The target was a conserved domain protein from Turicibacter, possibly just one domain of the full protein. Its site was almost entirely helical, mixing charged and polar side chains with several leucines.

Target sequence: MQGIRKHLLQAQHDLRGKCEPASELIDRLRSEGKSMGEIEQALLNLNRIQGAYDSVETALRMLE

The starting binder was an antibody Fv: VH: EVQLVQSGAEVKKPGASVKVSCKASGYILTRMTIHWVRQAPGQGLEWIGGIDVEKGETVYRRKFQGRVTMTADTSTSTVYMELSSLRSEDTAVYYCAREYNGIPFNVWGQGTLVTVSS VL: DVQVTQSPSSLSASVGDRVTITCRSSQSLLSSYGAEKLSWYLHKPGKAPQLLIYEAKFRASGVPDRFSGSGSGTDFTLTISSLQPEDFATYYCMQDYSDSPTFGQGTKVEIK

Predicted complex (target, then binder):
């Protein structure tokens, strides 16, 4: 079980590294006045990554 | 890039109050907690408290309980820290810092010097 | 309250040296789900602190790989494998195991 938690914690760390750039992209596109379609795609991508992060956190809590 | 921008330096007399603002940018504002940390001259870093931006829920270090109030205005993405009954030992640089996705203090404001002198 | 204590309080080192700073907690910082709730910060006068390491071992985004963290439970270490001119600063550990985070007293790293 300890090894599974270690891998999940590592996955959580890796996902944090994806969330920050995804959020920054949305901010940049908004400031540049980009199309609604391009902003929407960035939001969907952030939501997918954030959802994966939340799922890993749920798995960690279930293994407490 | 997420940025935290704080209000300017303050000079106060003992017994007064100070209110420092911290304006956050970035899409994920509702998923963060804003913390306040200070450093007095010649001293280390000292945590004061934190506020969940979305819910307005606060936790204060016991030393500051009763003297500090933190509030959030989600419409302007701004957090405030008010410290009352100021003393000379409250002279410090006050920082706001972000917690997000369990990463403590990964983004910091530029700091606000508060000087308390008679 | 959970307290963390750093060692040494200051040190002198040359560019290229390996630097090790330790942090000891009054209780275990291991969370119920297996994370070590200990982070490391760099602070230079006139600048905001910068997160280096979180959860004892994970490097924050943009932090050079010469910085590494290790340890578990109550004993933690920050290592700088080859000190650079920009690394002269005061370093702080912080626990966020409790809902009231606390900082160590700091370790000042100076040029010899």
């Amino acid at each position: 079980m300890q090894g599974i938690r270690k891998h999940l914690l590592q996955a959580q760390h890796d996902l944090r590294g994806k969330c920050e750039p995804a959020s920054e992209l949305i901010d940049r596109l908004r400031s540049e006045g980009k199309s609604m379609g391009e902003i929407e795609q960035a939001l969907l991508n952030l939501n997918r990554i954030q959802g994966a992060y939340d799922s890993v956190e749920t798995a960690l809590r279930m293994l407490e | 890039e997420v940025q935290l921008v704080q209000s300017g330096a303050e000079v106060k007399k003992p017994g007064a109050s100070v209110k420092v603002s911290c304006k956050a940018s970035g899409y994920i504002l509702t998923r963060m907690t804003i913390h306040w940390v200070r450093q007095a001259p010649g001293q280390g870093l000292e945590w004061i408290g934190g506020i969940d931006v979305e819910k307005g829920e606060t936790v204060y270090r016991r030393k500051f309980q009763g003297r500090v109030t933190m509030t959030a205005d989600t419409s302007t993405s701004t957090v405030y820290m008010e410290l009352s009954s100021l003393r000379s030992e409250d002279t410090a640089v006050y920082y706001c810092a972000r917690e997000y996705n369990g990463i403590p203090f990964n983004v910091w404001g530029q700091g606000t010097l508060v000087t308390v002198s008679s | 309250d959970v307290q963390v204590t750093q060692s040494p309080s200051s040190l002198s080192a040359s560019v290229g040296d390996r630097v090790t700073i330790t942090c000891r907690s009054s209780q275990s910082l291991l969370s119920s789900y297996g994370a070590e709730k200990l982070s490391w910060y760099l602070h230079k006068p006139g600048k905001a602190p910068q997160l280096l390491i979180y959860e004892a071992k994970f490097r924050a985004s943009g932090v050079p790989d010469r910085f590494s963290g290790s340890g578990s439970g109550t004993d933690f270490t920050l290592t700088i494998s080859s000190l650079q001119p920009e690394d002269f600063a005061t370093y702080y550990c912080m626990q966020d195991y409790s809902d009231s985070p606390t900082f160590g007293q700091g370790t000042k790293v100076e040029i010899k």

Residues are numbered sequentially along each chain, not by an antibody scheme. The structures and outcomes were all computed rather than measured, so every effect on binding is a prediction. Each step made one or two swaps in the best design so far, called the template.

Step 1, light-chain Y33R, was predicted to help binding. In CDR-L1, the tyrosine had rested against the target's Leu9 and Leu60. Arginine kept the Leu60 contact and added a salt bridge to target Glu57, which probably outweighed the nearby positive charge of target Arg61. Elsewhere, light-chain Ala35 met target Leu9, and light-chain Tyr54 gained a hydrogen bond to target Arg16. This variant became the template.

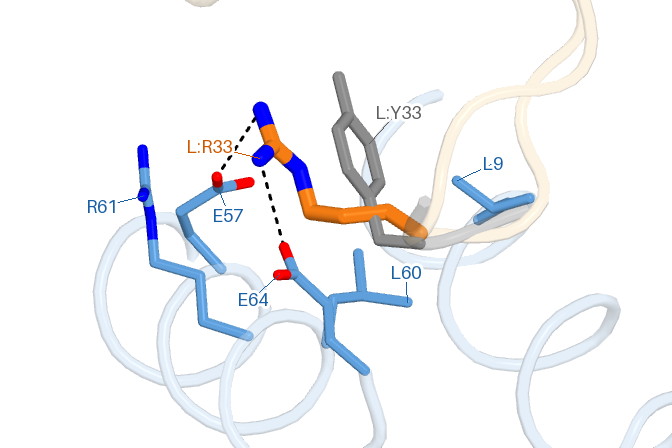
Light-chain Y33R is shown with the old side chain in gray, the new one in orange, and target Leu9, Glu57, Leu60, Arg61 and Glu64 in blue. These views use one predicted model apiece and draw its polar contacts as dashes; the text follows the consensus of the predictions, so the two can differ.

Step 2 combined heavy-chain I103L with light-chain Y54H, and the variant was modelled as a far weaker binder than the template. Heavy-chain Ile103, in CDR-H3, had leaned on target Arg16, while light-chain Tyr54, a framework residue, had packed against and hydrogen-bonded to target His13 and Arg16. The variant had no reliable placement on the target, and this step alone could not separate the two swaps. Both were dropped.

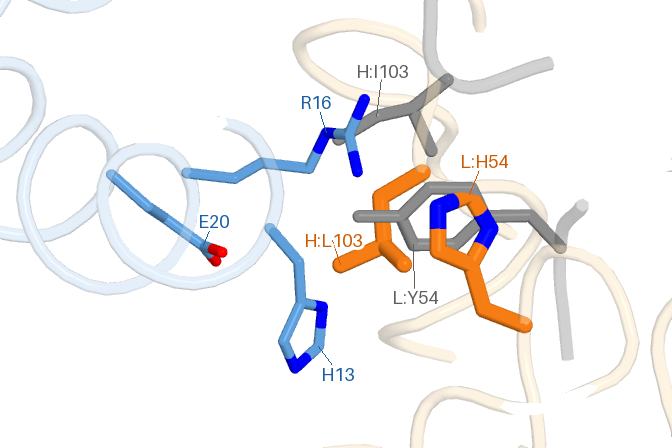
Light-chain Y54H and heavy-chain I103L are shown with target His13, Arg16 and Glu20.

In step 3, light-chain S32W and S61R left predicted affinity about unchanged. In CDR-L1, Trp32 traded serine's hydrogen bond to target Glu64 for contact with target Leu60 and Arg61. In CDR-L2, the new arginine lay against target Glu20 and Pro21 and formed a salt bridge with Glu24. The added contacts brought no clear net benefit, and the template stayed.

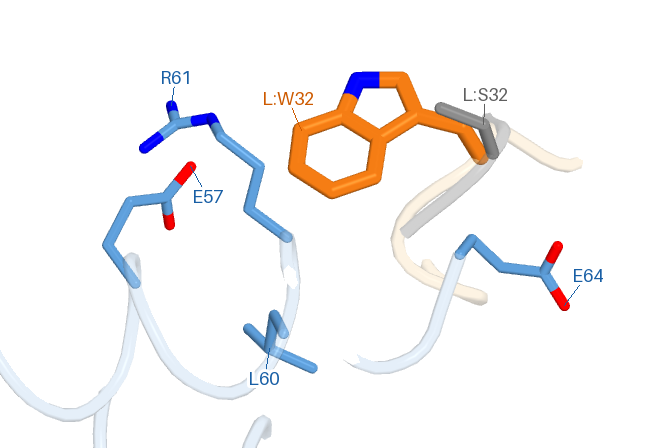
Light-chain S32W is shown with target Glu57, Leu60, Arg61 and Glu64.

Step 4, light-chain Y54Q, was predicted to hinder binding severely. Glutamine can form hydrogen bonds, but it has no ring to lay against target His13 and Arg16. That explanation remained an inference, since the variant yielded no trustworthy bound structure. Tyrosine was retained.

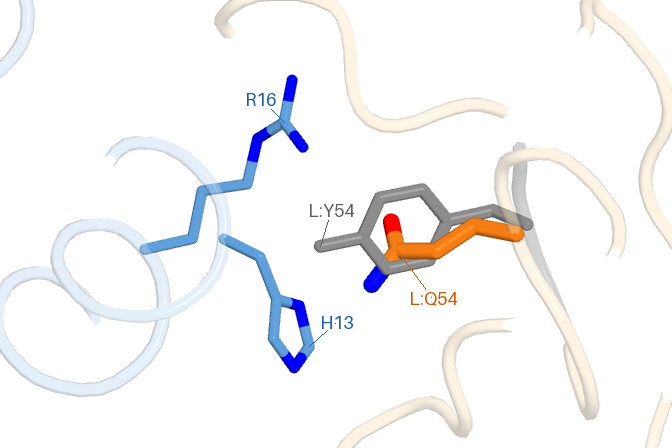
Light-chain Y54Q is laid onto the earlier design's pose, beside target His13 and Arg16.

The light-chain Y54W variant of step 5, set against the template, was a far weaker binder in the prediction. Its position on the target was uncertain, and it was discarded. An aromatic ring alone was apparently insufficient, perhaps because tryptophan is bulkier than tyrosine and lacks its hydroxyl.

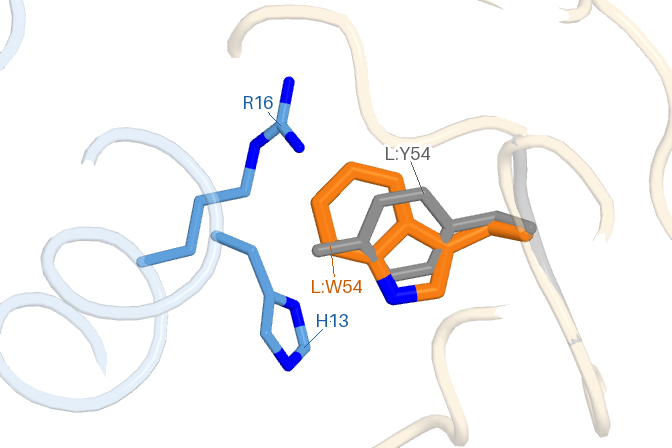
Light-chain Y54W is laid onto the earlier design's pose, beside target His13 and Arg16.

After light-chain F58P in step 6, computed affinity was greatly reduced. This CDR-L2 phenylalanine had covered target Gln10 and His13. Proline removes that broad surface and constrains the backbone, and either effect could have mattered, though no dependable complex emerged to show it. The swap was dropped.

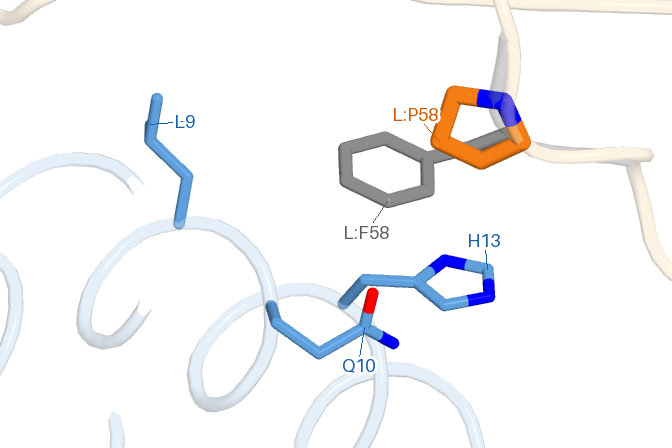
Light-chain F58P is laid onto the earlier design's pose, beside target Leu9, Gln10 and His13.

Step 7, heavy-chain R31Q, was predicted to be roughly neutral for binding. The CDR-H1 arginine had touched target Gln50 and formed a salt bridge with Asp54, whereas glutamine made no lasting contact. Salt bridges can contribute little when water solvates the separated charges nearly as well, which may have applied here. The template kept arginine.

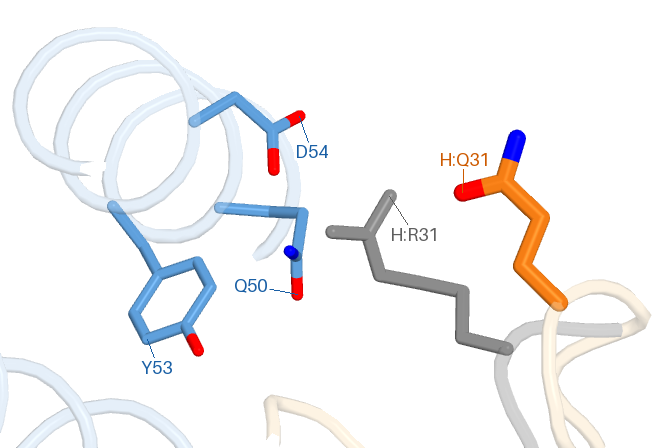
Heavy-chain R31Q is shown with target Gln50, Tyr53 and Asp54.

Step 8 made light-chain Y54H alone, giving a far weaker predicted binder than the template. No credible binding arrangement emerged, and the swap was rejected. Histidine's smaller ring probably could not reproduce tyrosine's contacts with target His13 and Arg16. This swap was enough to account for the loss in step 2, leaving the effect of heavy-chain I103L unknown.

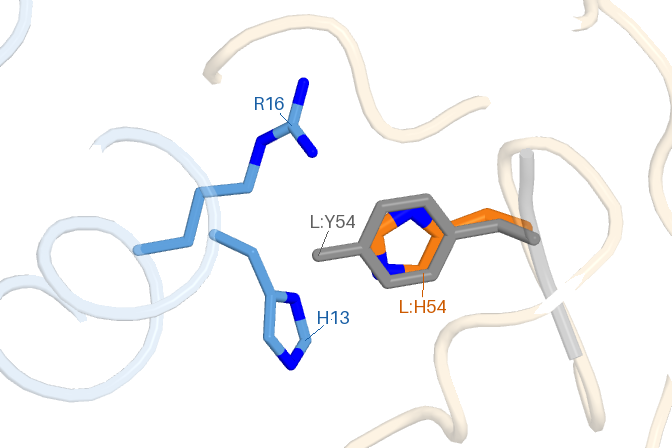
Light-chain Y54H is shown with target His13 and Arg16.

With heavy-chain N101M in step 9, predicted affinity improved. This CDR-H3 position kept its backbone hydrogen bonds to target Arg16 and Tyr53. Methionine gave up asparagine's hydrogen bond to target Gln50 but nestled against Cys19 and Gln50 as well as Tyr53, suggesting that a flexible nonpolar side chain filled the space better. Light-chain Gly34 also gained a backbone hydrogen bond to target Gln2, and light-chain Phe58 reached target Leu9. The swap joined the template.

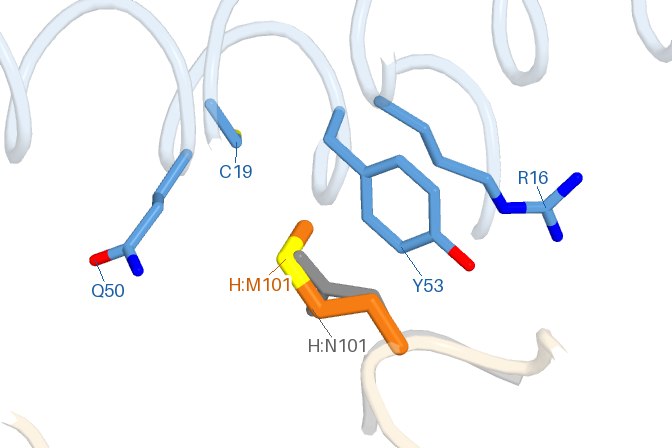
Heavy-chain N101M is shown with target Arg16, Cys19, Gln50 and Tyr53.

Step 10, heavy-chain R98N, was computed to be about neutral for binding. This CDR-H3 arginine had paired with target Glu20 in the starting model, but it held no stable contact in the current template, and neither did asparagine. The salt bridge therefore seemed dispensable, though arginine stayed.

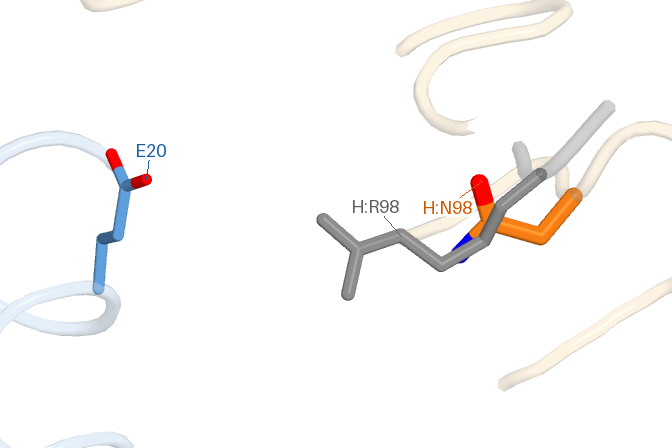
Heavy-chain R98N is shown with target Glu20.

Step 11 paired heavy-chain I28L with light-chain K57D, producing a stronger predicted binder than the template. In CDR-H1, isoleucine had touched target Leu46, while leucine found no consistent partner. In CDR-L2, lysine had only grazed target Lys6, whereas aspartate formed a salt bridge with it, and neighbouring light-chain Phe58 also reached that residue. Replacing a like charge with an opposite one was a plausible explanation, but neither swap was tested alone. Both were carried forward.

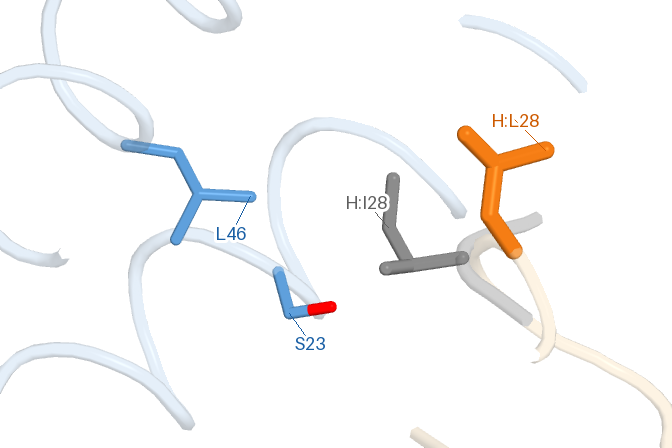
Heavy-chain I28L is shown with target Ser23 and Leu46.

After light-chain F58D in step 12, expected affinity fell sharply. By then the phenylalanine had spanned target Lys6, Leu9, Gln10 and His13. A small, charged aspartate probably could not replace that packing, even with a target lysine nearby. The variant could not be placed with confidence and was set aside.

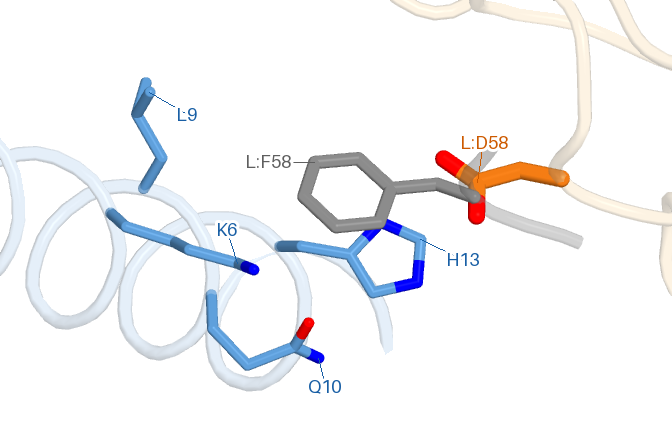
Light-chain F58D is shown with target Lys6, Leu9, Gln10 and His13.

Step 13, heavy-chain G26E, made little predicted difference to binding. The CDR-H1 glycine had brushed target Asp27, and glutamate only skimmed Ser23 and Asp27, consistent with a position at the edge of the interface. Heavy-chain Tyr27 lost its contact with target Leu46 at no evident cost. The swap was not kept.

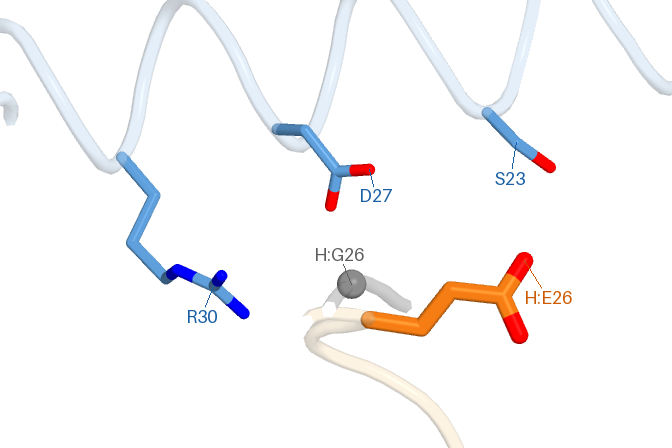
Heavy-chain G26E is shown with target Ser23, Asp27 and Arg30.

The light-chain Y54N variant of step 14 was modelled as a weaker binder than the template. Asparagine lost tyrosine's hydrogen bonds and packing with target His13 and Arg16, scarcely reaching the latter. The salt bridge from light-chain Glu55 to target Arg16 also vanished, suggesting that tyrosine helped position that arginine. A new contact between heavy-chain Met101 and target Arg16 apparently did not compensate, and tyrosine stayed.

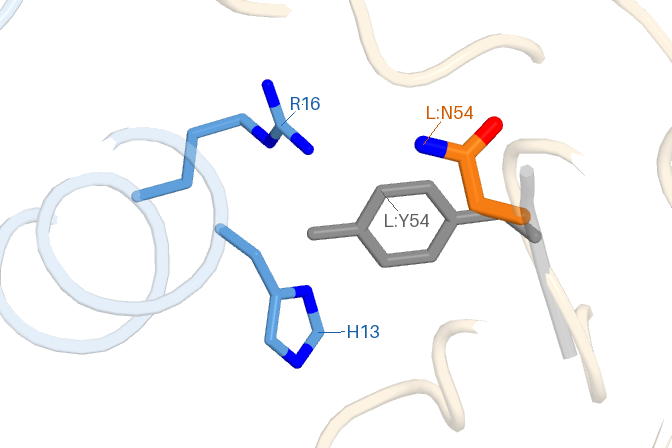
Light-chain Y54N is shown with target His13 and Arg16.

Following heavy-chain G102E and N106R in step 15, computed affinity was essentially unchanged. Both sat in CDR-H3. Glu102, like the glycine before it, hardly met target Arg16 and Tyr53. Arg106 turned a glancing contact with target Glu20 into a salt bridge, but heavy-chain Tyr100 lost its hydrogen bond to target Gln50. Gain and loss may have cancelled, and neither swap was adopted.

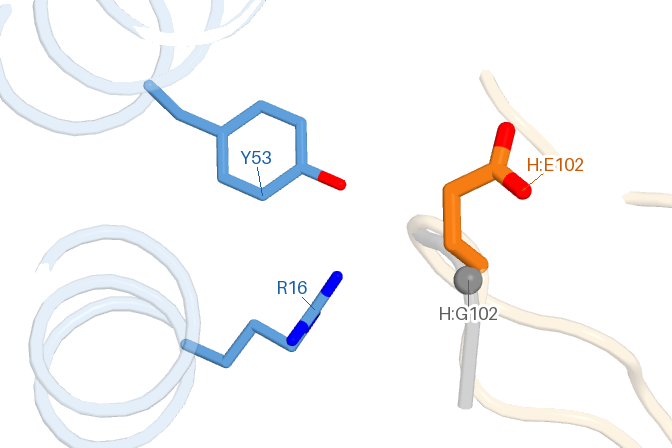
Heavy-chain G102E is shown with target Arg16 and Tyr53.

Step 16, heavy-chain G26S with M101G, was predicted to hinder binding. Ser26 remained at the fringe, near target Ser23 and Asp27, and heavy-chain Tyr27 lost touch with target Leu46. Gly101 preserved the backbone hydrogen bonds but gave up methionine's packing against target Cys19, Gln50 and Tyr53. Given step 9, that loss seemed the likelier cause, although the swaps were not separated. The template stood.

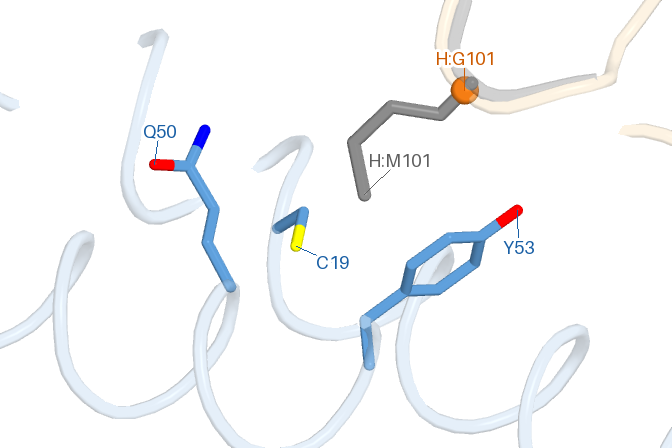
Heavy-chain M101G is shown with target Cys19, Gln50 and Tyr53.

The best design overall came from step 11, carrying light-chain Y33R and K57D with heavy-chain I28L and N101M. It was predicted to bind far better than the starting Fv, and its interface was modelled with confidence.

Final sequence: VH: EVQLVQSGAEVKKPGASVKVSCKASGYLLTRMTIHWVRQAPGQGLEWIGGIDVEKGETVYRRKFQGRVTMTADTSTSTVYMELSSLRSEDTAVYYCAREYMGIPFNVWGQGTLVTVSS VL: DVQVTQSPSSLSASVGDRVTITCRSSQSLLSSRGAEKLSWYLHKPGKAPQLLIYEADFRASGVPDRFSGSGSGTDFTLTISSLQPEDFATYYCMQDYSDSPTFGQGTKVEIK

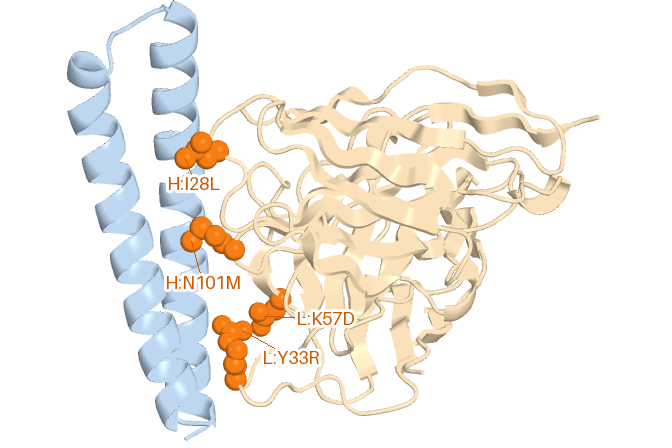
The whole final complex is shown with the target in pale blue, the binder in pale orange, and side chains that differ from the start as orange spheres.

Taken together, the predictions favored an interface built around target His13 and Arg16. They called for tyrosine at light-chain 54, supported by the salt bridge from light-chain Glu55, and for phenylalanine at light-chain 58, lying along the helix from target Lys6 to His13. At heavy-chain 101 they preferred methionine's long nonpolar side chain against target Cys19, Gln50 and Tyr53. They also favored complementary charge, with arginine at light-chain 33 facing target Glu57 and, less certainly, aspartate at light-chain 57 facing target Lys6.

The predictions argued against histidine, glutamine, asparagine or tryptophan at light-chain 54, against proline or aspartate at light-chain 58, and probably against removing the side chain at heavy-chain 101. Salt bridges to target Glu20, Glu24 and Asp54 came or went with little predicted effect, so they appeared to matter less than preserving the central packing and hydrogen bonds.